# Substitutions in a minibinder against CsoR

The binder covers a mostly helical surface of CsoR, a bacterial copper-sensing transcriptional repressor. Leucine, isoleucine and phenylalanine side chains form a nonpolar patch there, bordered by acidic and basic residues.

Target sequence: MGDEINENCSTCETETSGTRTAHHDEKIIKELINRLNRIEGQVRGVKGMIERHVYCDDVLNQITSAQSALDGVSKLLLEKHFKSCVKDRLSQGDDEVIDELLKTIFRMKR

Starting minibinder, 63 residues: SPDTLTPAERADALRELRDRLRRRGGGDPPLLANLDDLVEVVERLSEELSPSEIARLIARLGQ

Structure prediction before any mutation:
């Protein structure tokens, strides 16, 4: 009985890996959407503050909070991409993924 | 694993990776507003790579 089990769960059971990517991806996507829903509320709050003529410093602090929350979304997306794509392509000898990764992580515009 | 490094050698490789990421961030805007946060995330994720994979990443950063 020489079944090669991709999920070789005795080895991967303490880790999230392999065939669990679909469930892993859905959990991460749900978390990303939840974060984005909160960010939508933060942006709507900024709009309301402007409409009410709130002090500029308070509005800017709220904008900074929303920017930090978006960085959190970016961090999660990077982690997902790295674990699901970059790591696999690197293990297969595909070094072009390195160039793609570097363009992604060093492409932020002002 | 076939690419076995001592803990000290692995720490040196990750330190070099960190330094190259920081250097690259001085020229190209990072994805995150805080470059140190970006460097920390990428370094942490790179701990899961083999030594040869880390070396290939480092080599591409120095170009």
């Amino acid at each position: 009985m020489g079944d090669e089990i991709n999920e070789n769960c005795s080895t991967c059971e303490t880790e999230t890996s392999g065939t669990r990517t679909a469930h892993h991806d859905e959990k991460i996507i749900k978390e990303l959407i939840n974060r984005l829903n909160r960010i939508e509320g933060q942006v709507r709050g900024v709009k309301g503050m402007i409409e009410r003529h709130v002090y500029c410093d308070d509005v800017l602090n709220q904008i900074t909070s929303a920017q930090s929350a978006l960085d959190g979304v970016s961090k999660l997306l990077l982690e997902k991409h790295f674990k699901s794509c970059v790591k696999d392509r690197l293990s297969q000898g595909d070094d072009e993924v390195i160039d793609e990764l570097l363009k992604t992580i060093f492409r932020m515009k002002r | 694993s076939p690419d076995t490094l001592t803990p000290a050698e692995r720490a040196d490789a990750l330190r070099e990776l960190r330094d190259r990421l920081r250097r690259r961030g001085g020229g190209d805007p990072p994805l995150l507003a805080n470059l140190d946060d970006l460097v920390e995330v990428v370094e942490r994720l790179s701990e899961e790579l083999s030594p040869s994979e880390i070396a290939r990443l480092i080599a591409r950063l120095g170009q």

At the start, the binder's helix 2 runs along the target from I105 and F106 to F82 and K87. Helix 3 meets the target between L90 and L102, and helix 1 touches F106.

All structures and outcomes described here are computed, and none comes from an experiment. Each variant is made from the baseline, the best design so far, and compared with it. Substitutions are always in the binder.

Variant 1. Per the model, binding after L38F+L49Q drops far below the baseline. Binder L38, in helix 2, rests against target I105 and F106, and L49, in the following loop, against target F82 and L90. The variant cannot be placed reliably, so its contacts are unknown. Extra bulk at one nonpolar contact or polarity at the other could be responsible.

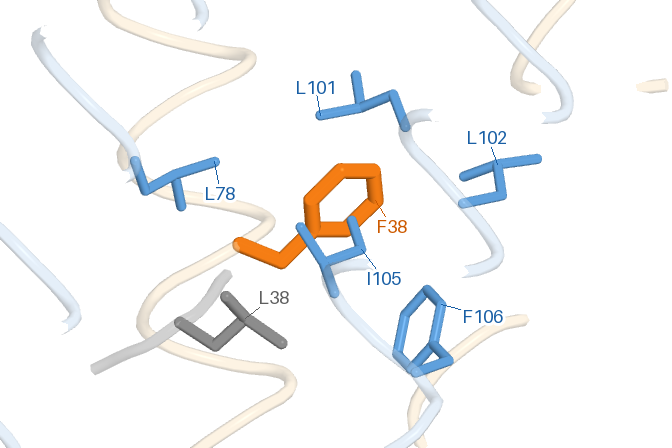
L38F overlaid on the baseline pose, with the old side chain gray, the new one orange, and target L78, L101, L102, I105 and F106 blue. These views use one predicted model apiece and draw its polar contacts as dashes; the text counts only contacts that most of the models share.

Variant 2. Carrying L31T+L38F, the binder forms a weaker predicted interaction than the baseline. L31, early in helix 2, touches target S74 and I105 and shares a backbone hydrogen bond with I105. Threonine offers less nonpolar surface, and phenylalanine may crowd position 38, but the model gives no dependable arrangement in which to check either idea.

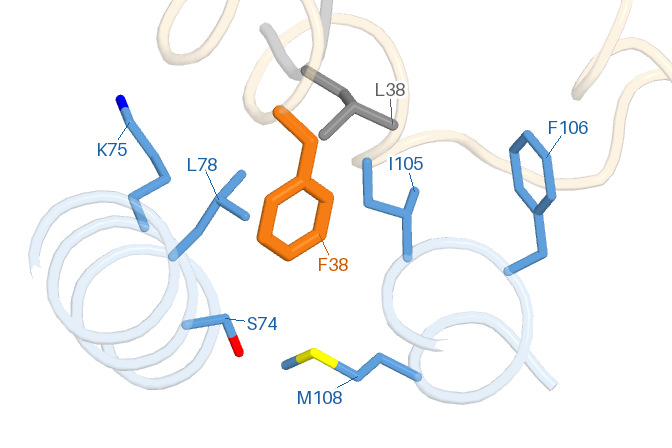
L38F with target S74, K75, L78, I105, F106 and M108.

Variant 3. L31F+R44D is predicted to weaken binding. Binder R44, in helix 2, forms a salt bridge with target E79, which an aspartate would probably repel. A ring at position 31 may also fit poorly beside target I105. The variant's placement is again uncertain.

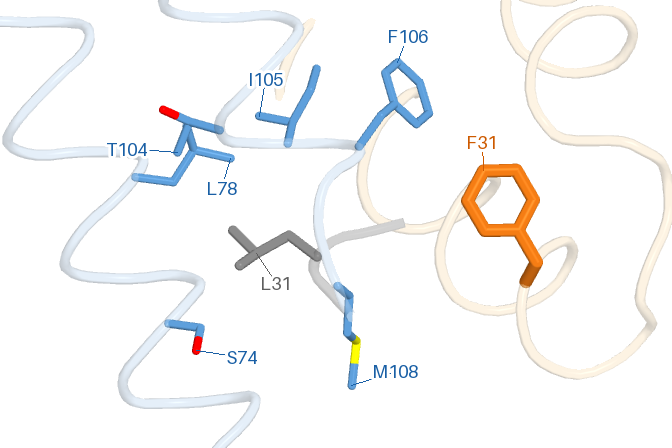
L31F overlaid on the baseline pose, near target S74, I105 and F106.

Variant 4. The affinity of P30G+L32Q is estimated to be higher than the baseline's. At the start of helix 2, P30 lies against target F106 and L32 against target D71. Afterwards, G30 only grazes target R110 and Q32 has no lasting partner. The binder shifts: its L31 takes up contact with F106 as L21 and D28 lose it, A33 reaches R110, and N34 hydrogen-bonds to the backbone of target M108. The gain may come from this resettling, since the new residues touch so little. Both substitutions are carried forward.

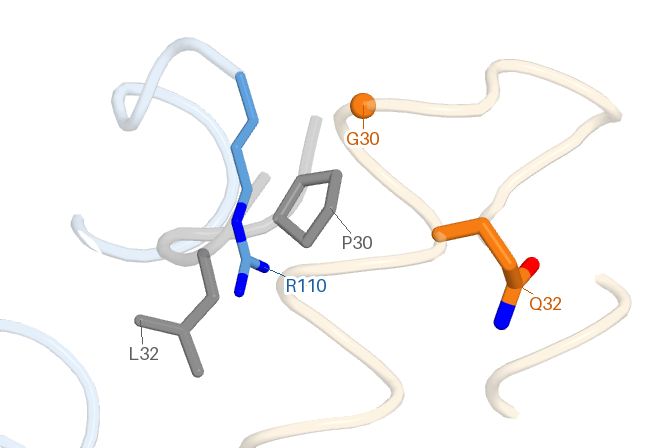
P30G+L32Q near target R110, with the previous binder overlaid on the new pose.

Variant 5. After D37Q+E53Q, the binder is expected to bind far more loosely. D37, in helix 2, touches target K75 and forms a salt bridge with target R110. E53, in helix 3, touches target L90 and hydrogen-bonds to the backbone of S91. No reliable complex emerges for the variant. Losing the charge between two basic target residues is a plausible cause, though both acids change together.

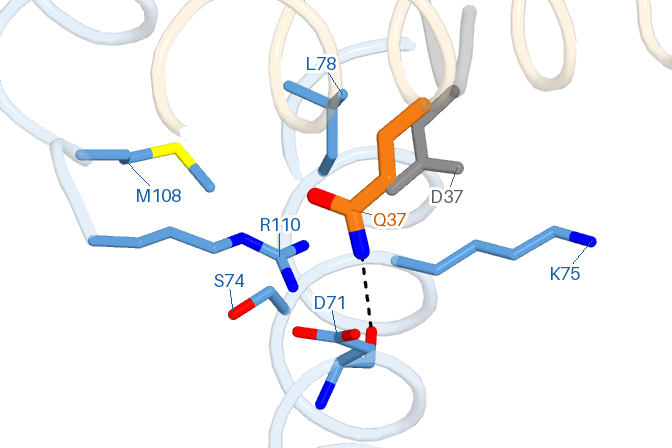
D37Q with target K75, L78, M108 and R110.

Variant 6. Carrying V41I+L45H, the binder improves on the baseline in predicted binding. Both positions lie in helix 2. I41 keeps valine's contacts with target L78, E79 and F82, and its extra carbon may fill the space better. H45 keeps leucine's contacts with target F82 and K83 and adds a hydrogen bond to E79, so a polar ring seems to suit this edge of the patch. Binder D37 also gains a salt bridge with target K75, while E40 loses its packing there and E53 its bond to target S91. The pair joins the baseline, with the credit shared.

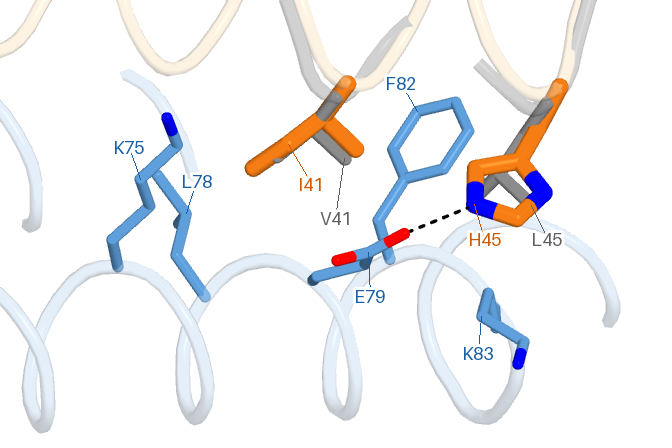
V41I+L45H with target L78, E79, F82 and K83.

Variant 7. With D37P+E53Q, modelled binding moves sharply downward. P37 gives up the salt bridges to target K75 and R110 and only brushes L78, and proline may also distort helix 2. Q53 trades contact with target L90 for hydrogen bonds to S91 and the backbone of K87, which apparently cannot compensate.

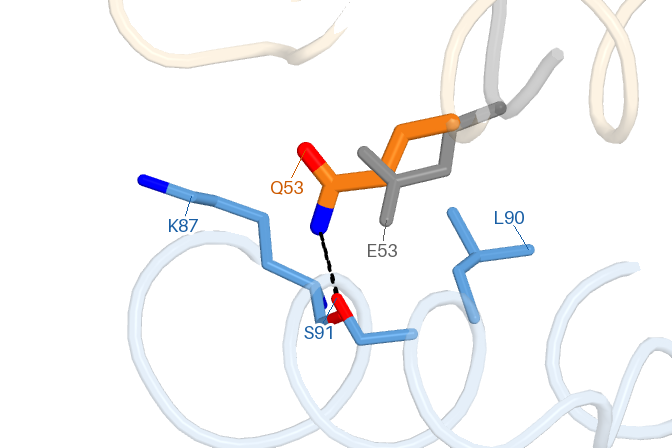
E53Q with target K87, L90 and S91.

Variant 8. With L38M+L61K, the computed interaction is much weaker than the baseline's. M38 touches target L101 and I105 just as leucine does. In helix 3, however, L61 rests on target I98 and L102, whereas K61 holds no stable contact. Putting a charge at this nonpolar spot is the likelier cause.

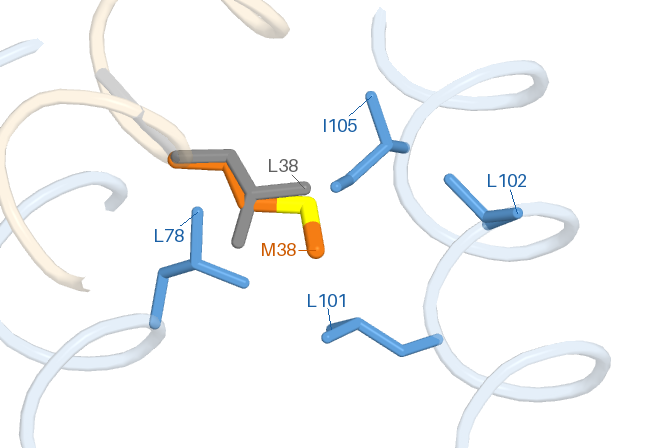
L38M with target L78, L101, L102 and I105.

Variant 9. A33Y+L61R greatly weakens predicted binding. In helix 2, Y33 touches target R110, as alanine does. R61, like the lysine before it, loses target I98 and L102. Neither variant isolates position 61, but together they suggest that it needs a nonpolar side chain.

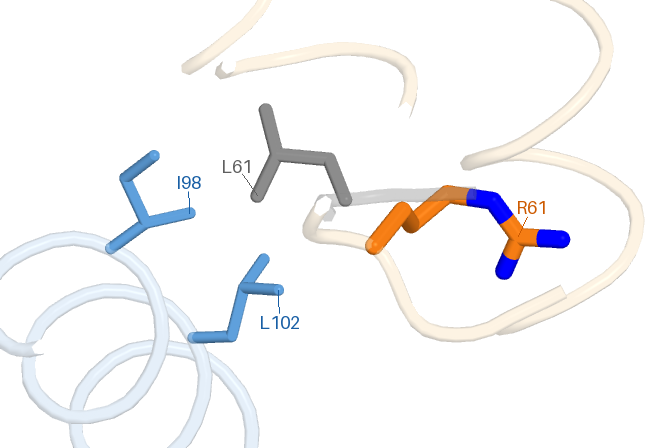
L61R with target I98 and L102.

Variant 10. The estimated affinity of R24M+G30W is far lower than the baseline's. Position 24, in helix 1, switches from target L102 to F106. W30 lies against target K109 and R110, where glycine hardly makes contact. Meanwhile, binder L31 loses target I105 and N34 loses its hydrogen bond to R110. The large ring may gain its contacts by displacing those of its neighbours.

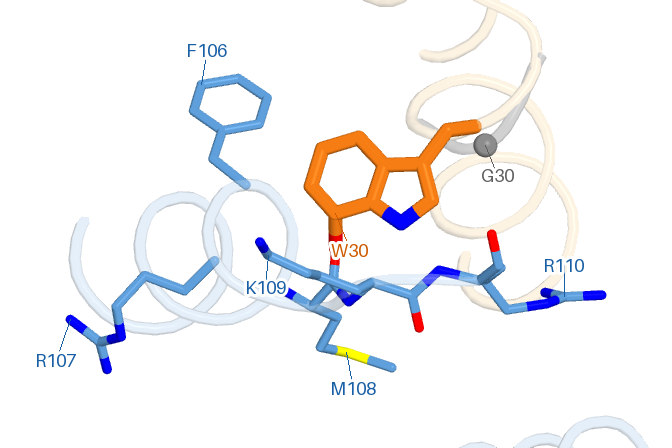
G30W with target F106, K109 and R110.

Variant 11. After L49R+R60K, the binder is predicted to hold much less tightly. L49 only skims target F82 and K87, while R49 presses a positive charge against K87, and binder E48 loses its salt bridge to that lysine. In helix 3, K60 retains target I98 and the salt bridge to D99 but loses D95. Both charge repulsion and the smaller contact may contribute.

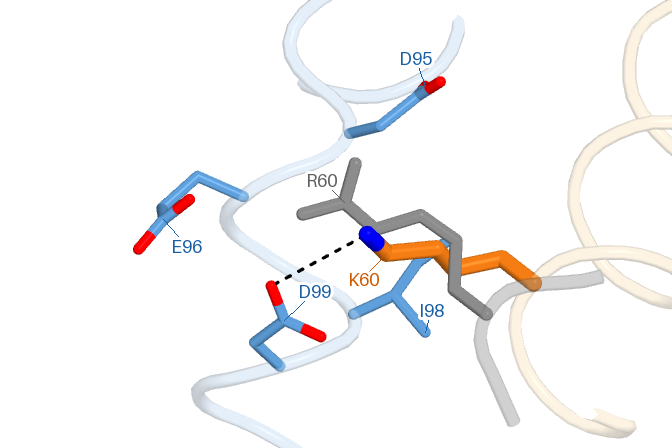
R60K with target D95, E96, I98 and D99.

Variant 12. Carrying I41R+R56E, the binder is severely impaired in modelled binding. Arginine brings a charge to where I41 meets target L78 and F82. R56, in helix 3, forms a salt bridge with target D95 and a hydrogen bond to the backbone of L90, roles that glutamate is ill suited to fill. These are inferences from the baseline, as the variant's position is unresolved.

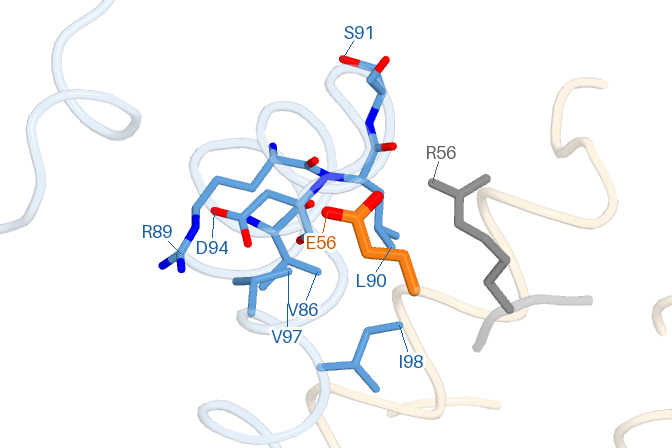
R56E overlaid on the baseline pose, near target R89, L90, S91 and D94.

Variant 13. Per the model, binding falls steeply after N34A+D37L. In helix 2, A34 touches target I105 and K109 but lacks asparagine's hydrogen bonds to M108 and R110. L37 lies against target K75 and L78 without either salt bridge. Nonpolar contact seems a poor replacement for polar pairing here.

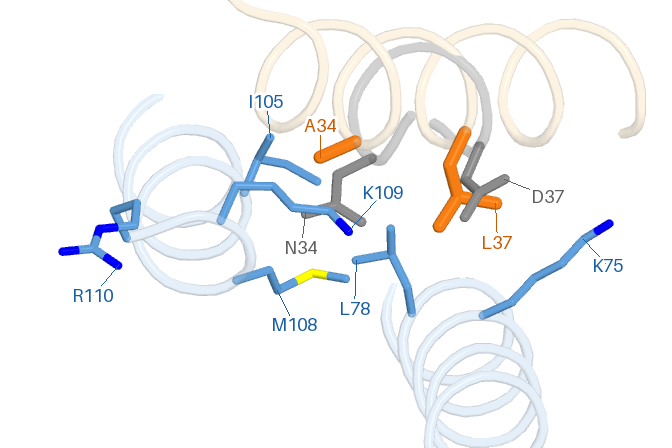
N34A+D37L with target K75, L78, I105, M108, K109 and R110.

Variant 14. Carrying G25A+L35V, the binder forms a stronger predicted interaction than the baseline. A25, in helix 1, lightly brushes target F106, where glycine has no steady partner. V35, in helix 2, exchanges leucine's packing against target I105 for glancing contact with I105 and F106. Binder N34 gains packing and a hydrogen bond to the backbone of I105, and E53 gains target S91, while L31 loses I105 and L57 loses target L90. The new side chains' own contacts do not explain the gain, though alanine may steady its helix and valine may let N34 settle closer. Both substitutions enter the baseline.

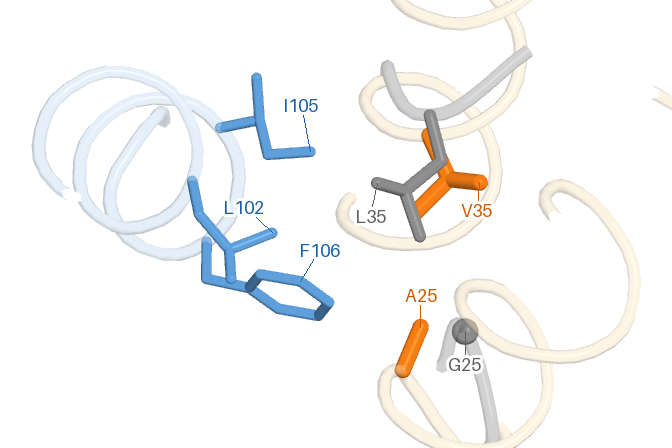
G25A+L35V with target L102, I105 and F106.

Variant 15. The affinity of N34F+E53L is estimated to lie far below the baseline's. A phenylalanine side chain cannot make N34's hydrogen bonds to target I105, M108 and R110, and L53 removes a charge beside target L90 and S91. Either could matter, and the model offers no trustworthy complex to distinguish them.

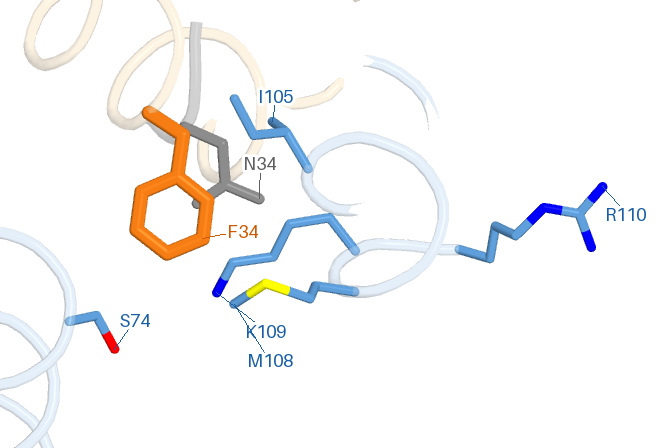
N34F with target I105, M108, K109 and R110.

Variant 16. After D37E+I41Y, much looser binding is expected. E37 keeps the salt bridge to target K75 but loses R110, suggesting that length matters as well as charge. Y41 hydrogen-bonds to the backbone of K75 but loses target F82, and binder E40 loses its own salt bridge to K75. The baseline stays as it is.

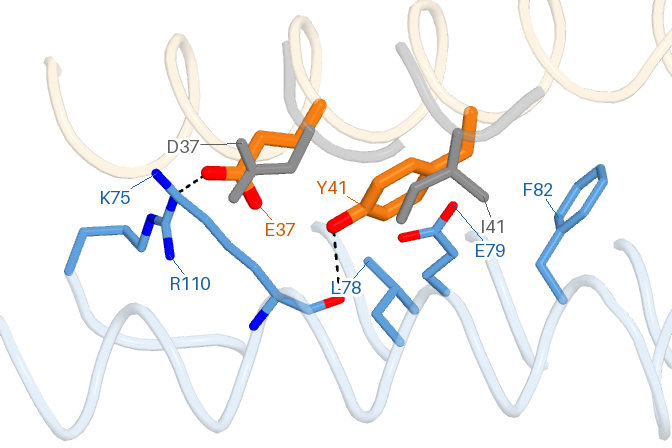
D37E+I41Y with target K75, L78, E79, F82 and R110.

The best design overall is variant 14, which carries G25A+P30G+L32Q+L35V+V41I+L45H and is predicted to bind far better than the start.

Final sequence: SPDTLTPAERADALRELRDRLRRRAGGDPGLQANVDDLVEIVERHSEELSPSEIARLIARLGQ

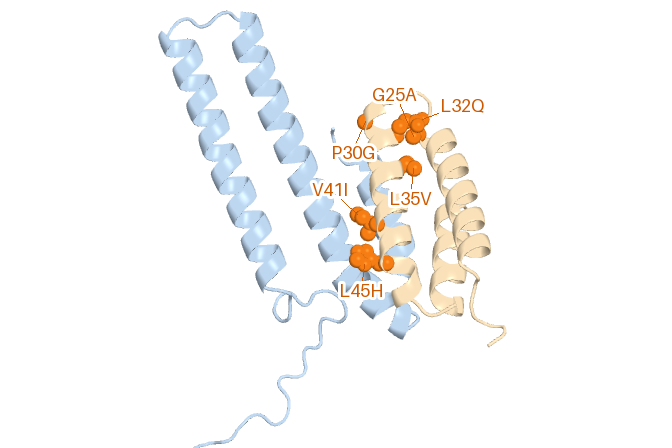
The final complex, with the target pale blue, the binder pale orange and the side chains that differ from the start as orange spheres.

Because substitutions come in pairs, the preferences of single positions are inferred. The predictions favor medium-sized aliphatic side chains over the nonpolar patch: binder L38 on target L101 and I105, I41 on target L78 and F82, and L61 on target I98 and L102. Binder L31, V42 and L57 extend this packing, and small residues are favored at 25, 30 and 35.

Around the patch, they favor matched polar partners. Binder N34 bonds to the target backbone at I105 and M108, the short acid D37 bridges target K75 and R110, and H45 bonds to target E79. Binder R44, E48, R56 and R60 pair with target E79, K87, D95 and D99, respectively, while E53 covers target L90 and S91. The predictions disfavor positive charge at binder positions 41, 49 and 61, charge reversal at 44 and 56, large aromatic rings at 30, 38 and 41, and every tested replacement of N34, D37 or E53.